The target is a type II toxin-antitoxin system VapC family toxin from Dietzia.

Target sequence: MTVLLDTHLILWWMSGSPGVGPRSRALLSSSPSRYCSAVSIWEIALKKSRGKLDVVDGFEDQIPSMGMTHLPIDATHAAAVSAVSLPHRDPFDQLLVAQAQVDGLRLLTADAAILSAGLEFVLDARE

Starting minibinder, the first template for edits: SWAYDQAYKIFKEKGADEARAFVNSFMNTVLAFAKKEGDERAIAETKAQHQEYLNIVDEFVKAAQ

The two are predicted to dock like this:
């Protein structure tokens, strides 16, 4: 089973966060691939440029060395956003969900809004 | 973890001030995402982990003396 990480989970994975639940740790360890979407790279870059996040220099270059694989975004993912129904309108979350659906991936997240949508391919990182 | 290995590498190559700057930059990014989600448990966990990493850099300094 291949797993797409949301942006927060990427950072937790990198930090060794105890907040990731035991089932999720087992999943991440046993998965053949842990994907980092270009959406997450874009989210970090945009928020940094707007002064909303502290700088993490070289973040995107470090992803492969941590056992994650960059995953590109294309027009098919972007078009699929119109079919995503989430409680709020965070465009990064919408695109991540759309990508997971289109690419047949499990999305691992602790975001309550995403989890509340009840999508079968979304997994709770706290578990 | 990658963050531990990076802090140690930066410490060895550039010293304690640069290792702390890395820890602060990285952990503040993690904290910002926890705040975005409004998850008070995640915020508290991230703040605690941030302090743990700063303590780890202090340990690097002591071991190098």
């Amino acid at each position: 089973m291949t797993v797409l990480l949301d942006t927060h989970l990427i950072l937790w994975w990198m930090s060794g966060s105890p907040g990731v639940g035991p089932r999720s740790r087992a999943l991440l360890s046993s998965s053949p691939s842990r994907y980092c979407s270009a959406v997450s790279i874009w989210e970090i870059a945009l928020k940094k440029s707007r002064g909303k996040l502290d700088v993490v220099d070289g973040f995107e270059d470090q992803i492969p060395s941590m056992g994650m694989t960059h995953l590109p975004i294309d027009a098919t993912h972007a078009a699929a956003v119109s079919a995503v129904s989430l409680p709020h309108r965070d465009p990064f979350d919408q695109l991540l969900v759309a990508q997971a659906q289109v690419d047949g991936l499990r999305l691992l997240t602790a975001d309550a809004a995403i989890l509340s949508a009840g999508l079968e391919f979304v997994l709770d990182a706290r578990e | 973890s990658w963050a531990y290995d990076q802090a140690y590498k930066i410490f060895k190559e550039k010293g304690a001030d640069e290792a702390r700057a890395f820890v602060n930059s990285f952990m503040n990014t993690v904290l910002a995402f926890a705040k975005k989600e409004g998850d008070e448990r995640a915020i508290a966990e991230t703040k605690a982990q941030h302090q743990e990493y700063l303590n780890i850099v202090d340990e690097f300094v002591k071991a190098a003396q």

All structures here are computed, and whether an edit helps, hurts or leaves binding alone is likewise predicted, not measured.

Problem: Consider Q49L/Y53W. The binder's Gln49 and Tyr53, in helix 3, both hydrogen-bond to the target's Ser15. Does this raise, lower or preserve binding?

Solution: It is predicted to lower it. The candidate finds no reliable pose, so contacts cannot tell us which edit is responsible.

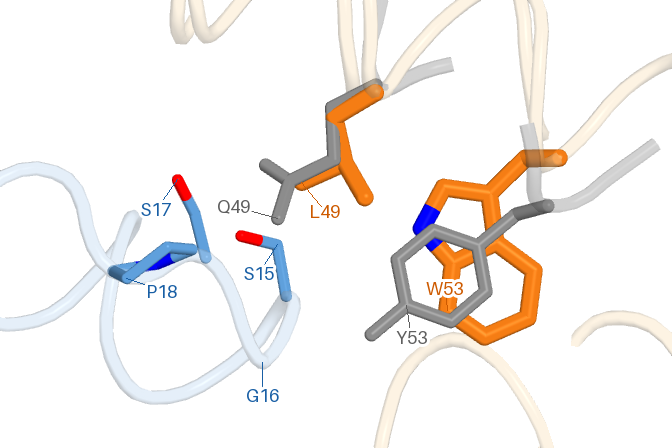
Q49L/Y53W near the target's Ser15, with old side chains gray, new ones orange and target residues blue. Here and below, any dashes link polar atoms that lie close in one sampled model; a bond that most other predictions lack is treated as absent in the text.

Problem: Judge A34D/Q49L. Ala34, in binder helix 2, only grazes the target's His8, while Gln49 bonds to its Ser15. Does binding drop?

Solution: No, predicted binding climbs sharply, and this becomes the template. Asp34 hydrogen-bonds to the target's His8 and Trp12, and Leu49 rests against its Ser15. A carboxylate plausibly suits those two ring NH donors, though the edits share the credit.

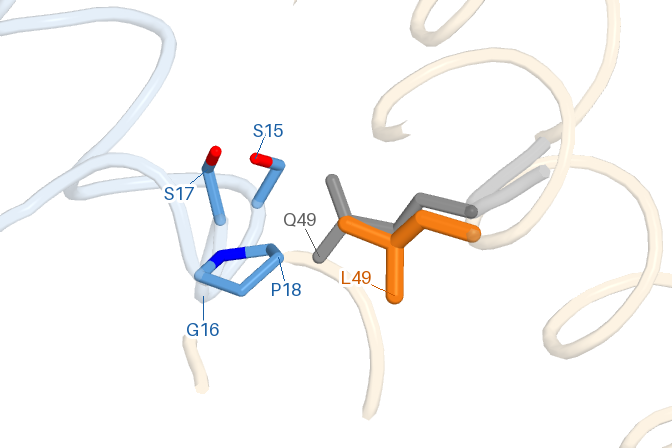
Q49L beside the target's Ser15 to Pro18.

Problem: In binder helix 2, Phe22 leans on the target's Val56, and Phe26 on its Met14 and Ser15. Would F22L/F26Y make a stronger or weaker candidate?

Solution: Much weaker, the prediction says. Leu22 hardly reaches the target's Val56, and Tyr26 bonds to its Leu11 backbone. Lost packing or a hydroxyl in a greasy patch could be the cost.

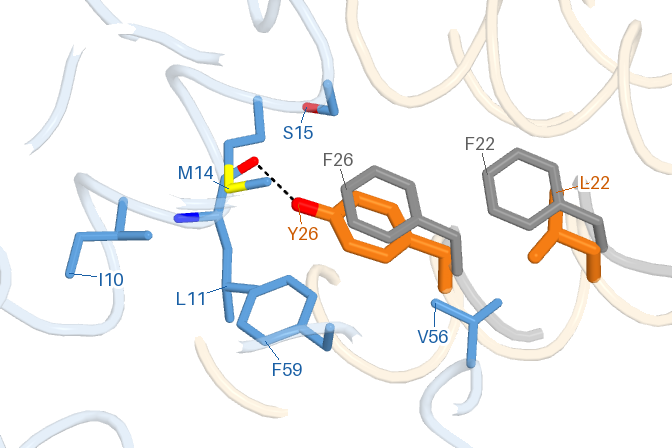
F26Y and F22L among the target's Leu11, Met14, Ser15 and Val56.

Problem: The binder's Ser1 and Gln6 skim the target. Its Thr29 packs against the target's Leu11 and Leu53, and its loop residue Asp39 pairs with the target's Arg126. Is S1T/Q6F/T29S/D39L expected to enhance or reduce affinity?

Solution: It is expected to reduce it greatly. Ser29 trades packing for a bond to the target's Asp54 backbone, and Leu39 settles on its Trp12. Both salt bridges to the target's Arg126 vanish, a likely contributor.

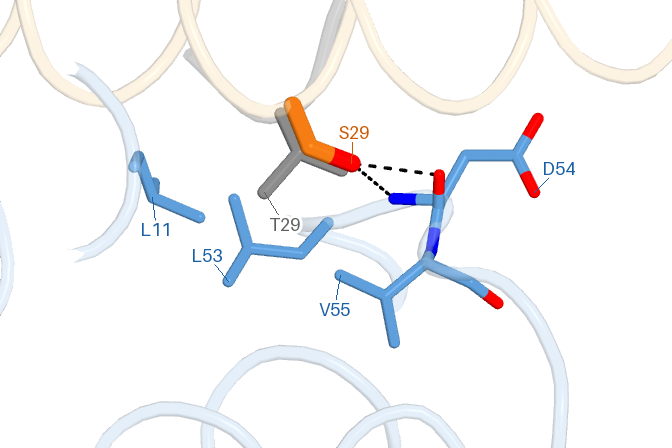
T29S near the target's Leu11, Leu53 and Asp54.

Problem: Consider A3L/Q6M/E37K. In the binder, Ala3 makes a backbone bond to the target's Met14, Gln6 brushes its Gln62, and Glu37 lies against its Asp111. What happens to binding?

Solution: Predicted binding rises, and all three edits enter the template. Lys37 forms salt bridges with the target's Asp93 and Asp111, while Leu3 keeps the backbone bond and adds packing on its Ser15. Turning repulsion into attraction is the likeliest explanation, although it is not tested alone.

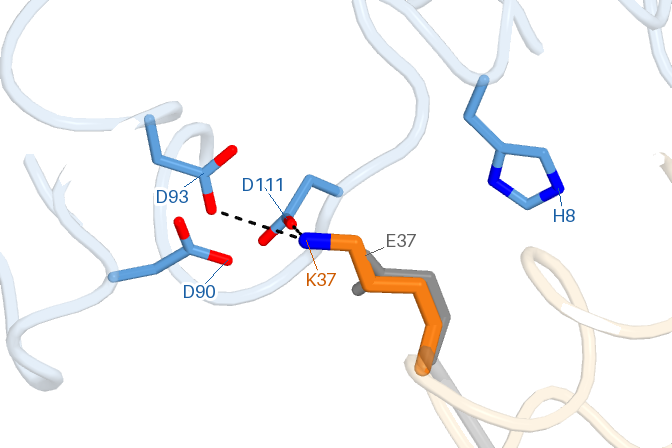
E37K facing the target's Asp90, Asp93 and Asp111.

Problem: Judge F22L/Y53H. The binder's Phe22 now has no lasting contact, and its Tyr53 bonds to the target's Ser15 backbone. Does binding drop?

Solution: Yes, steeply, in the model. His53 loses that bond, and the binder's Lys36 loses its salt bridge to the target's Glu43. Leu22 has now appeared in two poor candidates, so the phenylalanine may matter in ways its contacts don't show.

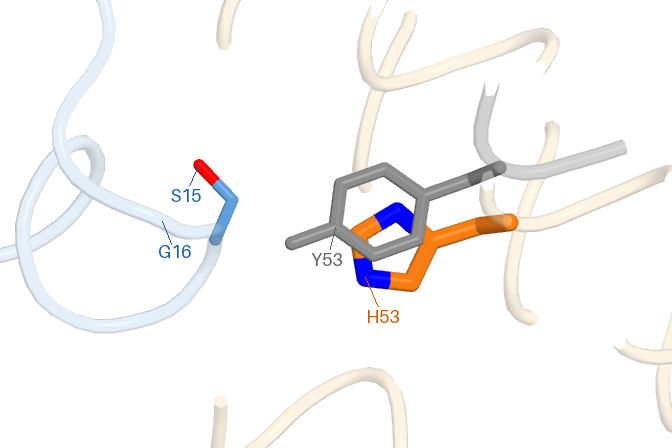
Y53H beside the target's Ser15 and Gly16.

Problem: The binder's Phe26 covers the target's Leu11, Met14 and Ser15. Its Asp39 and Glu45 pair with the target's Arg126. Would F26R/D39N/E45K be stronger or weaker?

Solution: Far weaker, it seems, with no dependable pose predicted. The edits put a charge on a mostly nonpolar patch and remove both acidic partners of the target's arginine, and either could be costly.

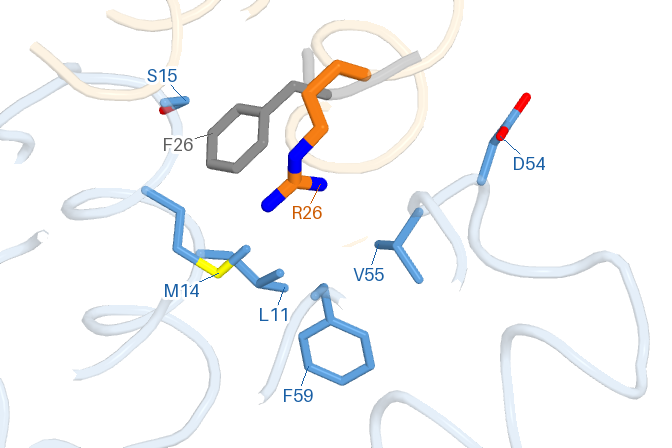
F26R near the target's Leu11, Met14 and Ser15.

Problem: The binder's Leu3 and Phe26 both touch the target's Ser15. Phe33 nestles among the target's Thr7, His8, Leu11, Glu43 and Leu53, and Lys37 pairs with its aspartates. Is L3S/F26Y/F33S/K37R expected to enhance or reduce affinity?

Solution: A large reduction is expected, and no convincing pose emerges. Losing the well-surrounded ring at binder position 33 is my main suspect among the four edits.

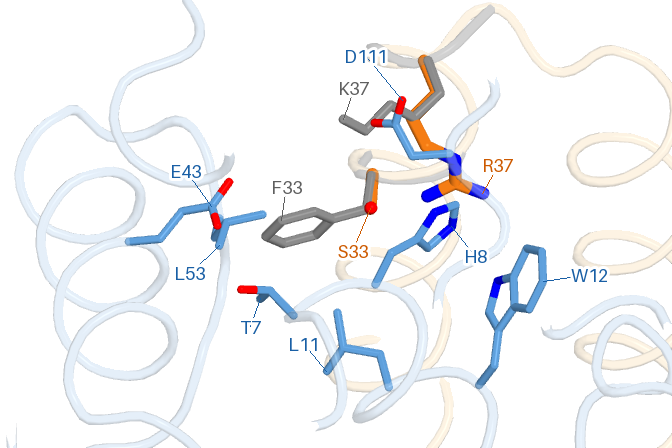
F33S and K37R overlaid on the earlier design's pose, near the target's His8, Leu11 and Asp111.

Problem: Consider L3F/A42P/L49V. The binder's Leu3 meets the target's Met14 and Ser15, Ala42 sits on its Trp12, and Leu49 on its Ser15 and Ser17. Is binding raised, lowered or preserved?

Solution: It is predicted to fall a long way. Phe3 loses the backbone bond, the shorter Val49 scarcely reaches the target, and the salt bridges to the target's Arg126 disappear. Pro42 keeps its contact but may distort binder helix 3.

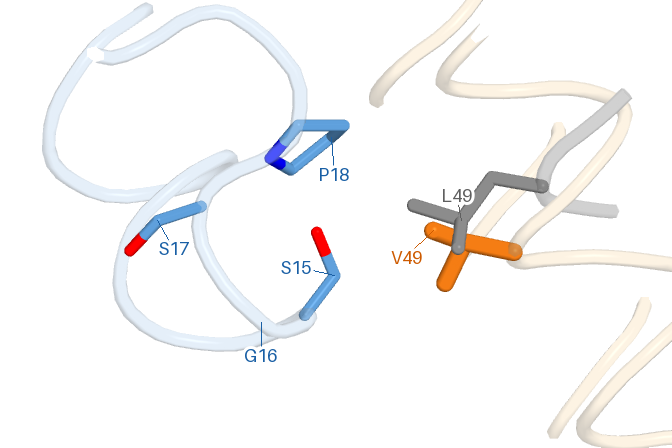
L49V beside the target's Ser15 to Pro18.

Problem: Judge K35I/Y53H. The binder's Lys35 has no regular contact, while its Tyr53 bonds to the target's Ser15 backbone. Does binding drop?

Solution: No, predicted binding holds about steady, and the template stays. Ile35 makes no lasting contact, and His53 only grazes the target's Ser15. Histidine seems tolerable here, which points to F22L as the trouble in F22L/Y53H.

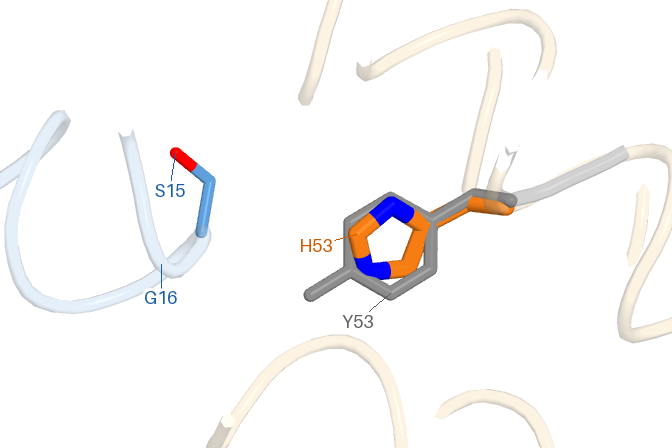
Y53H next to the target's Ser15 and Gly16.

Problem: The binder's Leu3 touches the target's Met14 and Ser15, and Thr29 lies on its Leu11 and Leu53. Would L3V/T29E be stronger or weaker?

Solution: Much weaker, by prediction. Val3 keeps the same contacts. Glu29 gains a salt bridge with the target's Lys47 but leaves its Leu11, and the binder's Phe33 slips off the target's Leu53. The new charge pair may not repay the disturbed packing.

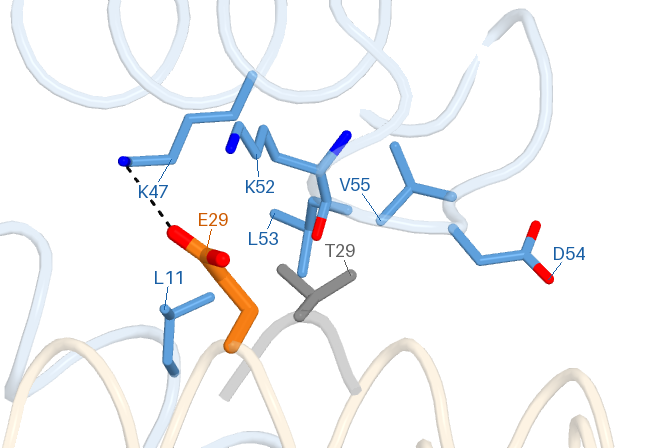
T29E near the target's Leu11, Lys47 and Leu53.

Problem: The binder's Met6 brushes the target's Gln62, while Glu45 packs against its Pro18 and pairs with its Arg126. Is M6L/E45Y expected to enhance or reduce affinity?

Solution: It is expected to reduce it considerably. Leu6 makes no steady contact. Tyr45 lies on the target's Pro18 and Gly19 but cannot form the salt bridge, which suggests that charge matters more than bulk here.

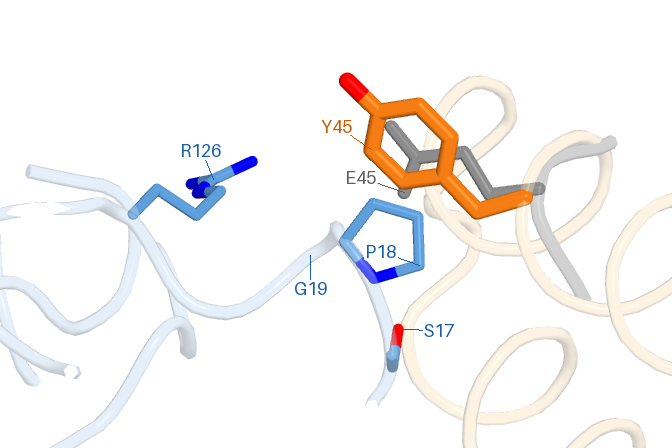
E45Y near the target's Pro18, Gly19 and Arg126.

Problem: Consider S1Q/T29E/F33H/D34N. The binder's Ser1 skims the surface, Thr29 and Phe33 share the target's Leu11 and Leu53, and Asp34 bonds to its His8 and Trp12. How does binding respond?

Solution: Predicted binding falls sharply, with no trustworthy pose. Making two packing residues more polar while neutralizing Asp34 probably undermines helix 2's hold on the target.

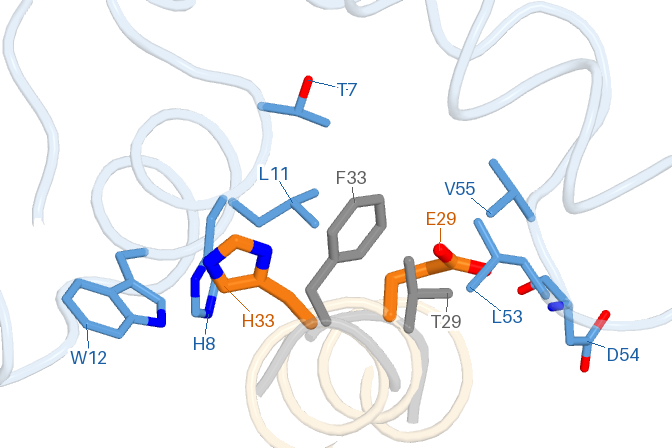
F33H and T29E overlaid on the earlier design's pose, near the target's His8, Leu11 and Leu53.

Problem: Judge A7S/E18A/Y53H/I56S. Of these binder residues, only Tyr53 steadily touches the target, bonding to its Ser15 backbone. Does binding drop?

Solution: No, it is predicted to climb, and this becomes the template. His53 makes the same bond this time. The binder's Trp2 gains a backbone bond to the target's Met14, and Met27 packs against its Ser15. The other three edited residues stay off the interface, so the contacts don't clearly explain the gain.

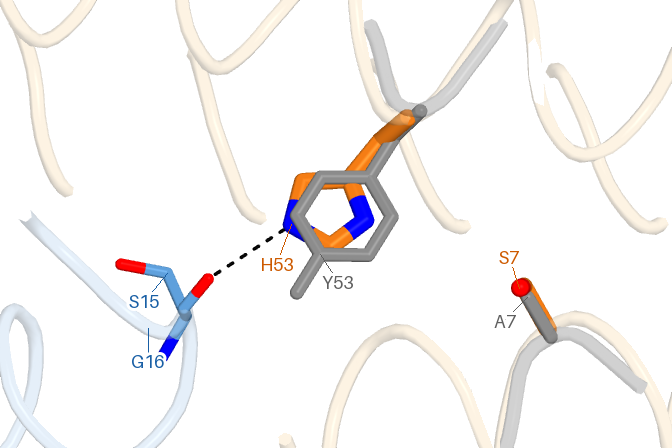
Y53H and A7S, with the target's Ser15 and Gly16.

Problem: The binder's Ser25 bonds to the target's Asp54 backbone, Arg41 lies against its Arg126, and Ala42 sits on its Trp12. Would S25T/R41K/A42S be stronger or weaker?

Solution: Weaker, the model suggests. Ser42 adds a hydrogen bond to the target's Arg126, but Lys41 keeps the like-charge clash without the packing. Thr25 gives up its backbone bond, and the binder's Thr29 leaves the target's Leu11. These losses may outweigh the gain.

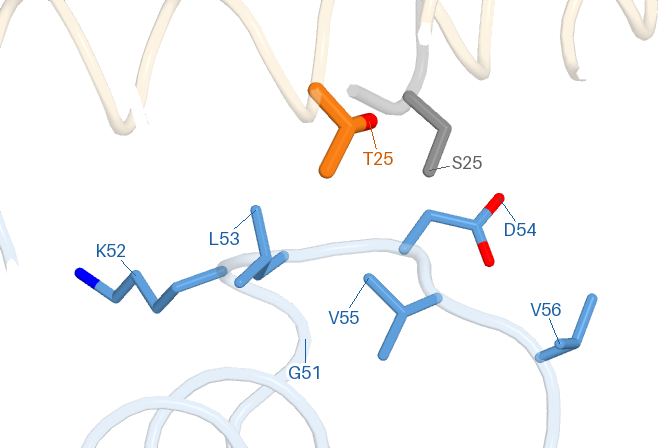
S25T beside the target's Leu53, Asp54 and Val55.

Problem: The binder's Leu49 packs against the target's Ser15 and Ser17, and His53 bonds to that Ser15. Binder residues Met6 and Ser56 have little or no contact. Is M6Q/L49N/H53Y/S56I expected to enhance or reduce affinity?

Solution: A large reduction is expected. Asn49 and Tyr53 both hydrogen-bond to the target's Ser15, yet the binder's Leu49, Phe26 and Met27 packing there is gone. That serine seems to favor nonpolar cover over another polar partner.

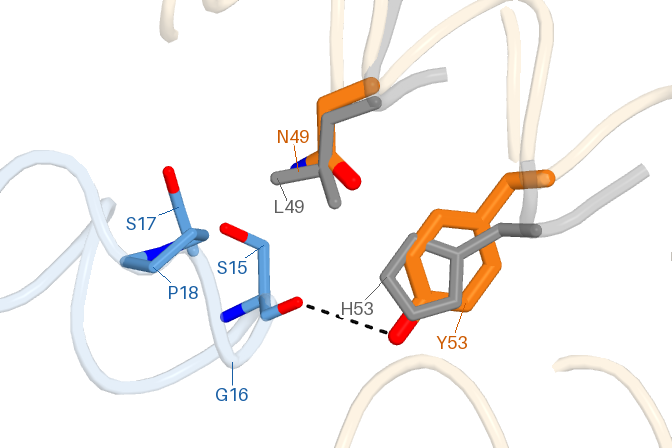
L49N and H53Y beside the target's Ser15 to Pro18.

Problem: Consider R41E/L49N/H53Y. The binder's Arg41 rests on the target's like-charged Arg126, while Leu49 and His53 meet its Ser15. Does binding rise, fall or hold?

Solution: It falls heavily in the prediction. Glu41 forms no salt bridge, or any steady contact. Asn49 again swaps packing for a hydrogen bond, making it a suspect, though it has only been tried alongside H53Y.

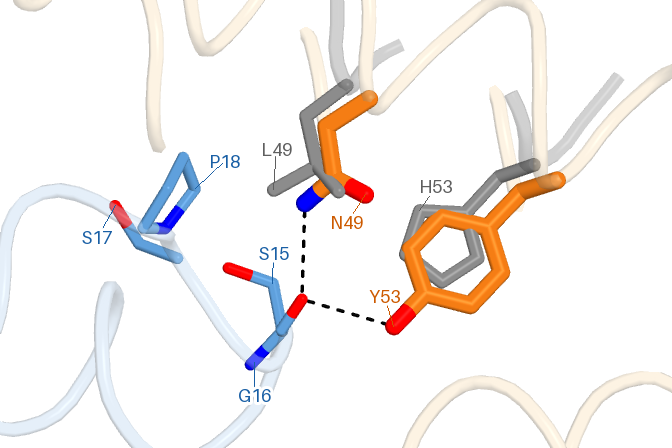
L49N and H53Y near the target's Ser15 and Ser17.

Problem: Judge L3A/T29E/D39S. The binder's Leu3 packs against the target's Ser15, Thr29 meets its Leu11, Leu53 and Asp54, and Asp39 pairs with its Arg126. Does binding drop?

Solution: Yes, it is predicted to drop. Glu29 again pairs with the target's Lys47 and abandons its Leu11. Ala3 loses its packing and Ser39 its salt bridge, so one new charge pair apparently cannot cover the losses.

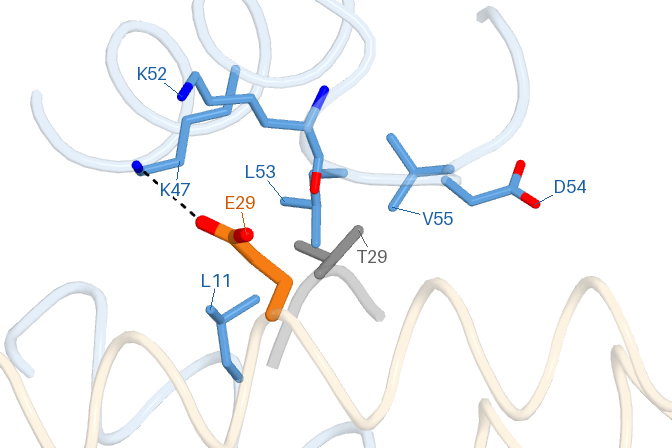
T29E among the target's Leu11, Lys47, Lys52 and Leu53.

The best design is therefore the template made by A7S/E18A/Y53H/I56S, which also carries A34D/Q49L and A3L/Q6M/E37K. It is predicted to bind far better than the start, with a confidently modelled interface.

Final sequence: SWLYDMSYKIFKEKGADAARAFVNSFMNTVLAFDKKKGDERAIAETKALHQEHLNSVDEFVKAAQ

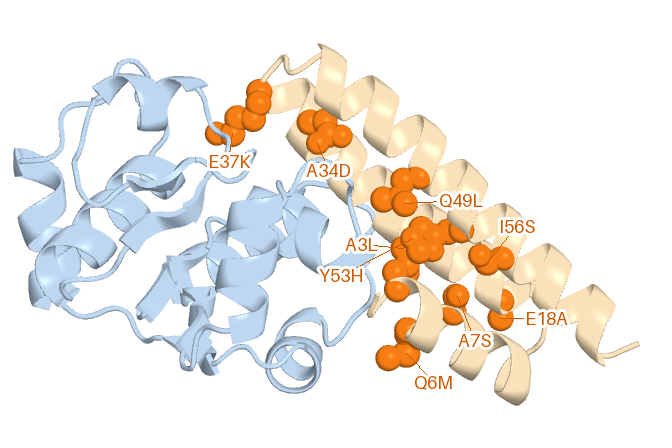
The final complex, with the target pale blue, the binder pale orange and side chains that differ from the start as orange spheres.

The predictions favor a binder whose helix 2 lays Phe26, Thr29, Val30 and Phe33 over the target's Leu11 and its neighbors, with Phe22 on the target's Val56. At the binder's N-terminus, Trp2 and Leu3 hold the target's Met14 through their backbones. The target's Ser15 appears to want nonpolar cover from the binder's Leu3, Met27 and Leu49, plus a hydrogen bond from His53 or Tyr53.

Around that core, the predictions favor matched polar partners: binder Asp34 for the target's His8 and Trp12, binder Lys36 and Lys37 for its Asp90, Asp93 and Asp111, and binder Asp39 and Glu45 for its Arg126. Although edits were always tested in groups, the pattern argues against shrinking the binder's phenylalanines or making them polar, putting glutamate at 29, putting asparagine or valine at 49, or removing the acids at 39 and 45.